The starting design was an antibody Fv set against an ASCH domain-containing protein from Lewinellaceae, with heavy-chain and light-chain loops meeting around a short target helix.

Target sequence: MSKAASILPIPVKRESFDAILAGTKKEEYRAFSPFWISRLATVNDQGEIESLREYDIVRFRHGSSSNSRIMDVEFKKIVIEEYTDEPEDSEERYGFAIILGEVLQTENV

Starting Fv: VH: EVQLVESGGGLVQPGRSLKLSCLASGSIFEDSQMKWIRQAPGKGLEWVASIQDNADLQYYADTVKGRFTISRDNARNTLYLQMTSLRSEDTALYYCAALLEDEDEEEKEFWGPGTVVTVSS VL: EIVLTQSPTTMAASPGEKVTLNCLASSSVYYKTWYQQKSGASPKLWIYGTSKLSSGVPNRFSGSGSGTSYSLAISSMEAEDVATYYCLHEDPSLPETFGAGTKLELK

H: and L: mark the binder's heavy and light chains, each numbered sequentially, and residues without a prefix are the target's. The acidic CDR-H3 reached Phe35 and Trp36 in the helix, Arg30 on a strand, and the stretch from Pro11 to Lys13. CDR-H1 touched Pro9, CDR-H2 met Ser38 and Arg39, and the light chain covered Phe32 to Pro34, Ile37, Val43 and Glu91. Every structure and effect on binding here was computed, not measured.

The first mutant, H:E103L, replaced a CDR-H3 glutamate lying against Pro11 and Val12. It was predicted to bind far less avidly than the baseline, at that point the starting design. No reliable placement emerged for the complex. Leucine might seem suited to those nonpolar neighbours, and the old contacts did not explain the loss.

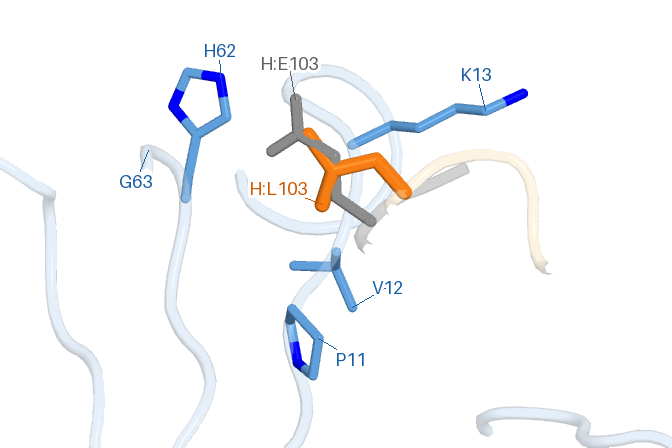
H:E103L near Pro11, Val12 and Lys13, with the old side chain gray, the new one orange and target residues blue. The close-ups each come from a single predicted structure, whose polar contacts are dashed; a bond that most other predictions lack is treated as absent in the text.

L:Y30R changed a CDR-L1 tyrosine that rested on Phe32 and hydrogen-bonded to its backbone. The prediction was essentially no change from the baseline. Arginine bonded instead to the backbone of Glu88 and Ser90, L:Tyr31 took over the bond to Phe32, and L:Thr50 lost its bond to Glu91. Gains and losses probably cancelled, and the tyrosine stayed.

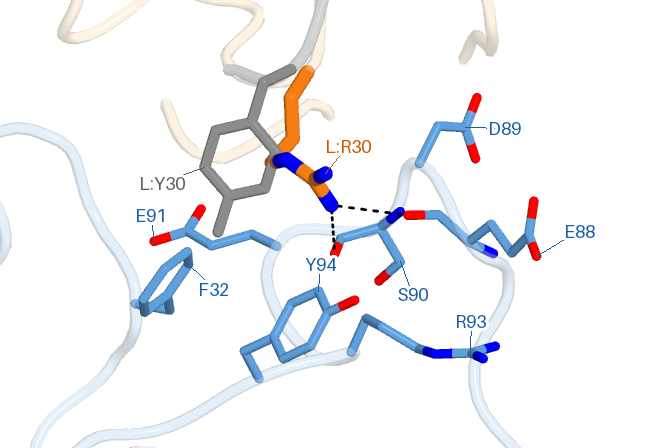
L:Y30R with Phe32, Glu88, Ser90 and Glu91.

H:D31E lengthened a CDR-H1 aspartate that touched Pro9. This mutant came out ahead in predicted binding and became the baseline. Glutamate kept the Pro9 contact and added a salt bridge to Arg61, presumably because the extra methylene brought the same charge within reach.

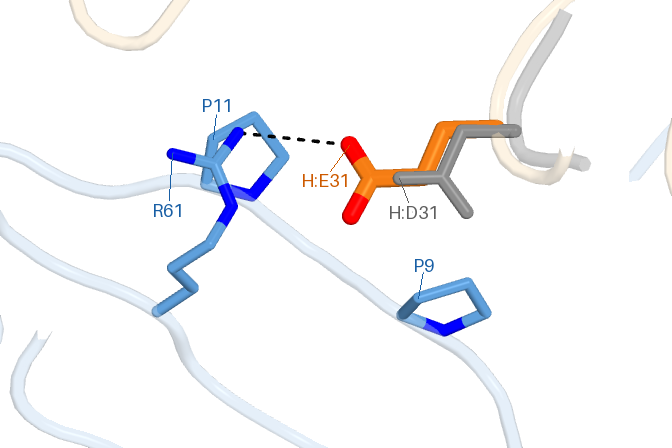
H:D31E with Pro9, Pro11 and Arg61.

H:Q33T altered a CDR-H1 glutamine that only grazed Phe35 and Ser38. Set against the baseline, it was a much weaker binder in the model, and its position on the target was uncertain. Such light contacts could hardly account for that. The glutamine may have supported nearby loops in a way that short, branched threonine could not.

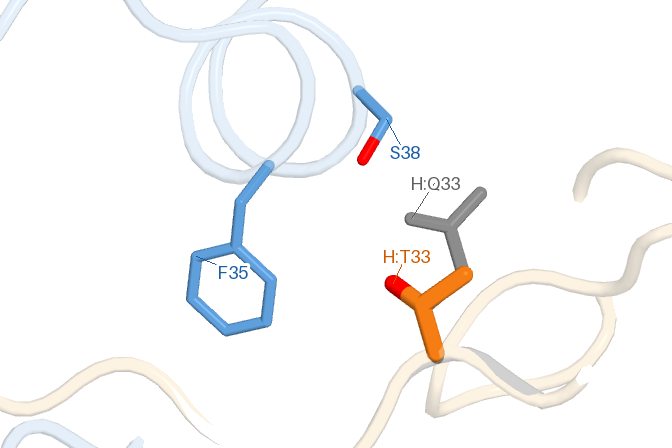
H:Q33T laid onto the earlier design's pose, with Phe35 and Ser38.

Next came L:P92M, at a CDR-L3 proline lying against Ile37. It left computed binding about where it was. Methionine contacted Phe32 and Gly47 instead, apparently an even trade, and was not retained.

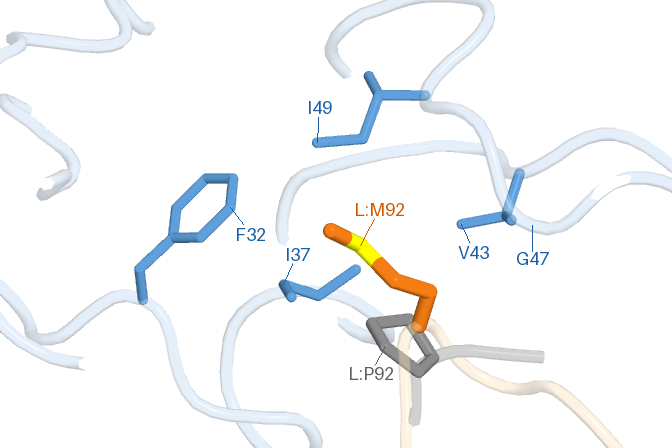
L:P92M with Phe32, Ile37 and Gly47.

L:L94Q replaced a CDR-L3 leucine that just brushed Asp45. The mutant was expected to bind about as well as the baseline. Glutamine found no lasting partner, suggesting that neither side chain contributed much, and leucine remained.

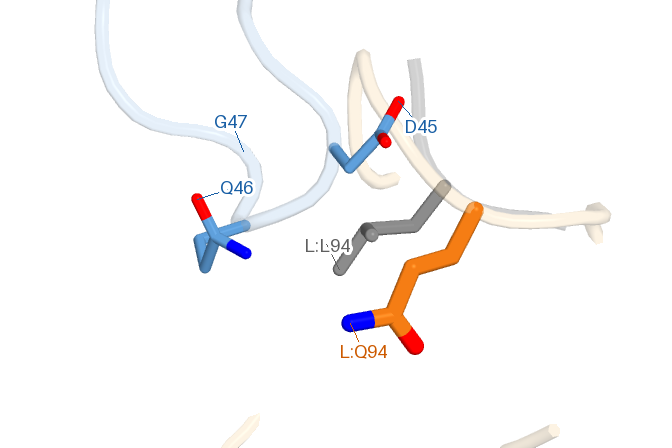
L:L94Q beside Asp45, Gln46 and Gly47.

H:Q52S shortened a CDR-H2 glutamine in contact with Ser38. The calculation showed no real change, so the baseline stood. Serine made no persistent target contact, but H:Asp56 gained a salt bridge to Arg53, which may have compensated.

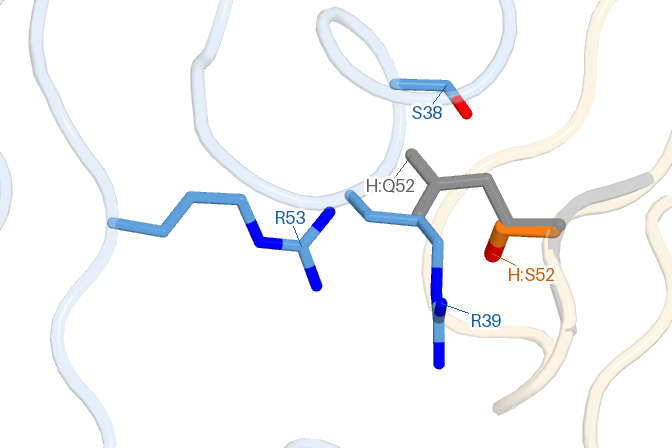
H:Q52S with Ser38, Arg39 and Arg53.

L:Y31K swapped out a CDR-L1 tyrosine that lay against Ser33, Pro34 and Glu91. In predicted binding it fell far behind the baseline. Lysine still touched Ser33 and Pro34 but lost Glu91, despite their opposite charges. The H:Asp56 bridge to Arg53 appeared here too, without rescuing the mutant. A broad, rigid ring probably covered the start of the helix better than a flexible charged chain.

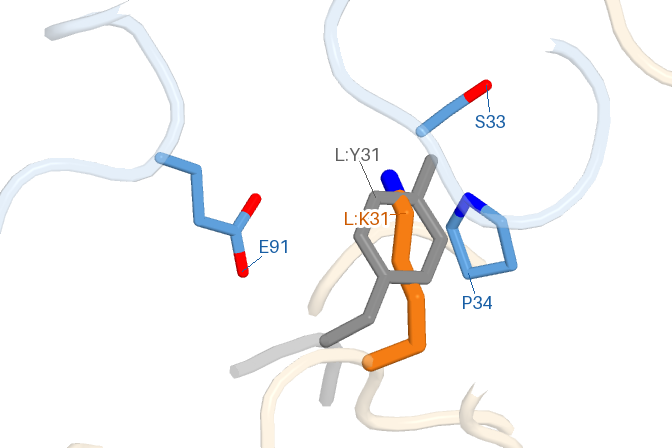
L:Y31K with Ser33, Pro34 and Glu91.

H:E31W revisited the glutamate that touched Pro9 and paired with Arg61. Compared with the baseline, it was modelled as a weaker binder and was dropped. Tryptophan spread over Pro9, Ile10, Pro11 and Arg61, and H:Leu57 picked up Arg53, but the salt bridge was gone. Taken with the aspartate result, this suggested that a charge able to reach Arg61 was worth more than wider coverage.

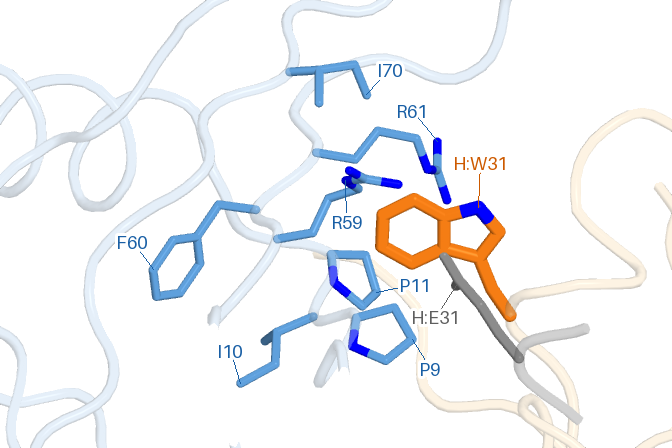
H:E31W with Pro9, Ile10, Pro11 and Arg61.

L:S93A removed the hydroxyl from a CDR-L3 serine touching Val43. That made little difference to predicted binding. Alanine kept the contact, so the hydroxyl seemed dispensable in this baseline, though serine was left in place.

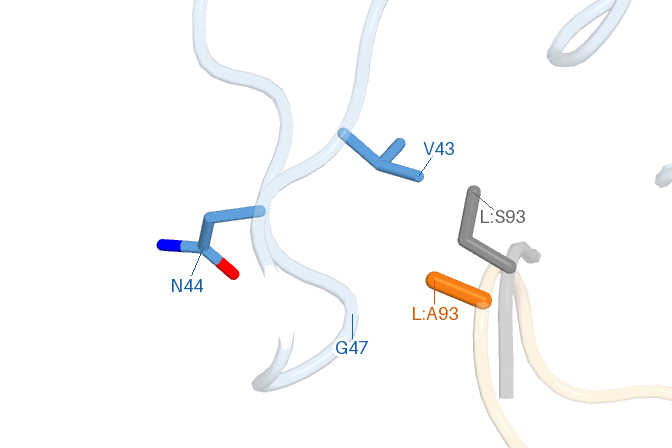
L:S93A with Val43, Asn44 and Gly47.

H:D104Y put a ring in place of the CDR-H3 aspartate resting against Lys13. The mutant was predicted to bind about as avidly as the baseline and was not adopted. Tyrosine lay against the same lysine. The aspartate had shown no salt bridge there, which may be why its charge was not missed.

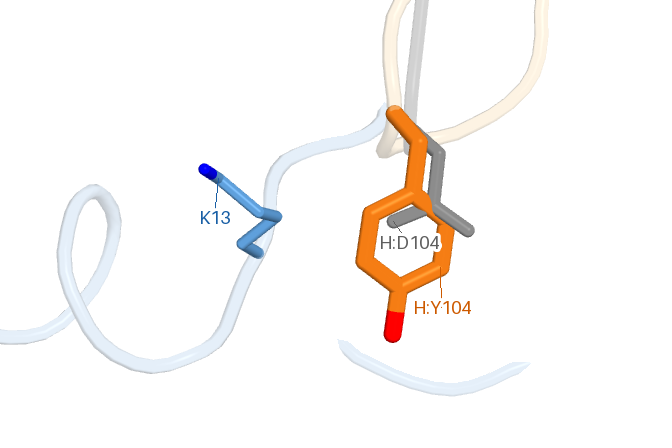
H:D104Y beside Lys13.

H:D53F replaced a CDR-H2 aspartate that formed a salt bridge with Arg39. The computed result was an improvement, and this mutant became the baseline. Phenylalanine settled against both Pro9 and Arg39. Around it, H:Ile28 gained contact with Arg61, H:Gln52 met Arg39, and the backbone of H:Glu31 hydrogen-bonded to Arg39. An aromatic ring can lie along an arginine and against a proline, and that fit, with the neighbouring gains, plausibly outweighed the lost charge pair.

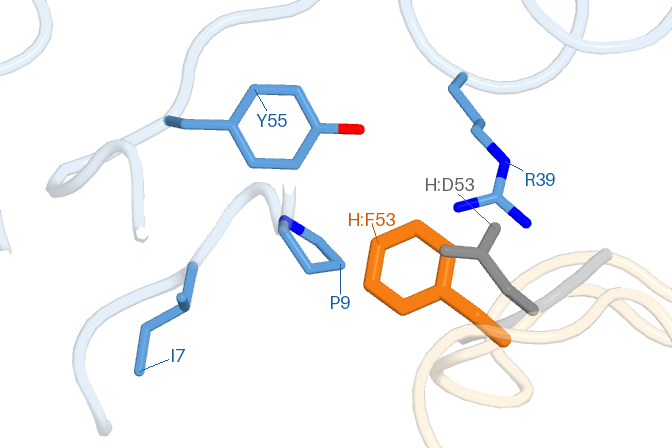
H:D53F with Ile7, Pro9, Arg39 and Tyr55.

L:P92M was then tried on this baseline, where the proline touched both Ile37 and Val43. It came out level in the prediction. Methionine held the same partners, so either nonpolar side chain seemed adequate, and proline stayed.

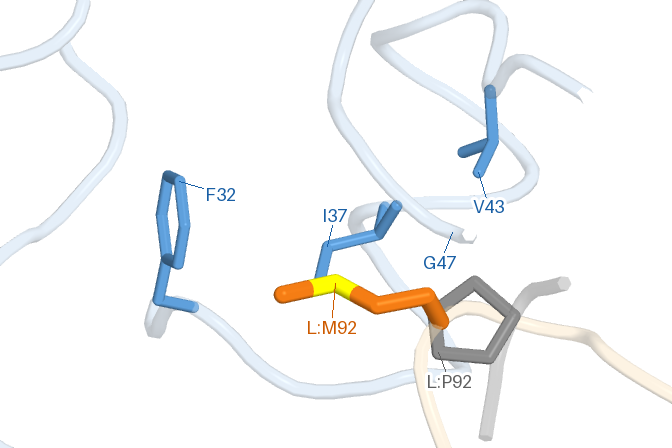
L:P92M with Phe32, Ile37, Val43 and Gly47.

H:F53A cut away the ring lying against Pro9 and Arg39. Relative to the baseline, this was a far weaker predicted binder. Alanine scarcely reached Arg39, and H:Gln52 lost its packing against that residue, although L:Ser93 gained contact with Val43. Alanine offered neither aspartate's charge nor phenylalanine's surface, so the earlier gain probably came from the ring itself and not merely from removing an acid.

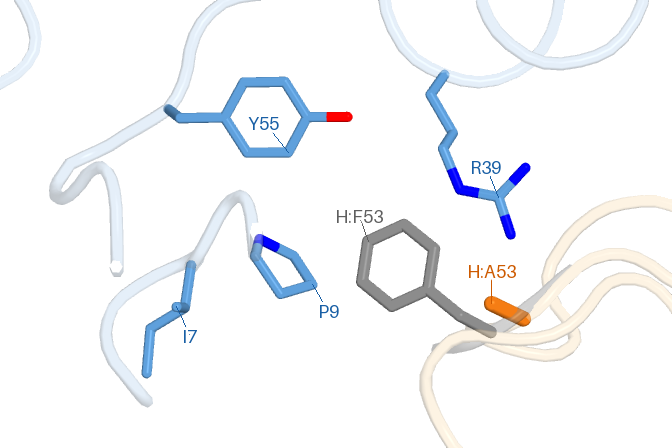
H:F53A with Ile7, Pro9, Arg39 and Tyr55.

L:P95I changed a CDR-L3 proline with no consistent target contact. Modelled binding hardly moved, and the replacement was not kept. Isoleucine also stayed clear of the target. L:Leu94 gained Ser38, while L:Pro92 lost Val43 and L:Ser93 lost a hydrogen bond to the Gly47 backbone, so the loop seemed to shift at little net cost.

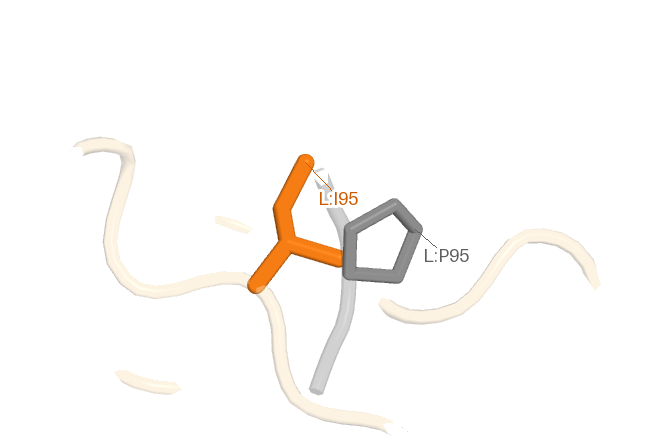
L:P95I, with no target residue close enough to be drawn.

The best design overall carried H:D31E and H:D53F. It was predicted to bind far better than the start, with a confidently modelled interface.

Final Fv: VH: EVQLVESGGGLVQPGRSLKLSCLASGSIFEESQMKWIRQAPGKGLEWVASIQFNADLQYYADTVKGRFTISRDNARNTLYLQMTSLRSEDTALYYCAALLEDEDEEEKEFWGPGTVVTVSS VL: EIVLTQSPTTMAASPGEKVTLNCLASSSVYYKTWYQQKSGASPKLWIYGTSKLSSGVPNRFSGSGSGTSYSLAISSMEAEDVATYYCLHEDPSLPETFGAGTKLELK

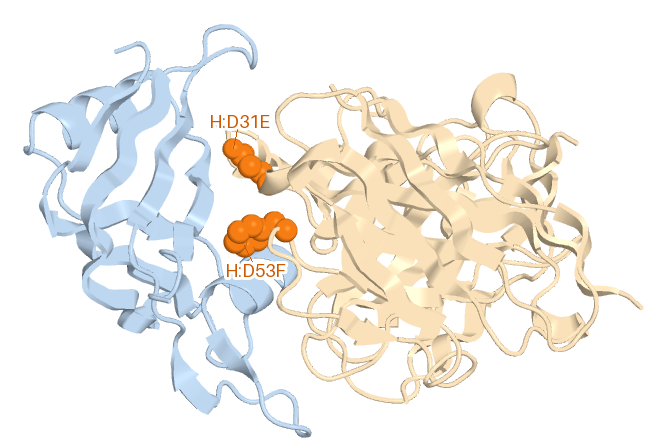
The whole final complex, with the target pale blue, the binder pale orange and the side chains that differ from the start as orange spheres.

For this target, the predictions favored working on the patch formed by Pro9, Arg39 and Arg61. Its arginines suited different partners: an acid long enough to reach Arg61 at H:31, and an aromatic ring against Arg39 and Pro9 at H:53. They also favored keeping H:Glu103 by Pro11 and Val12, H:Gln33 near Phe35 and Ser38, and the L:Tyr31 ring over Ser33 and Pro34, though each was tested with only one alternative. H:Leu99 and H:Glu101 covered Phe35, H:Glu101 bonded to Trp36, and both H:Glu101 and H:Glu105 paired with Arg30, but those binder positions were never varied.

The replacements tried at L:30, L:92 to L:95, H:52 and H:104 were tolerated without predicted gain. What the predictions argued against was trading the Arg61 salt bridge for bulk, shrinking H:53 to alanine, putting lysine at L:31, and assuming that a residue could safely go because its contacts looked faint, as at H:33, or chemically mismatched, as at H:103.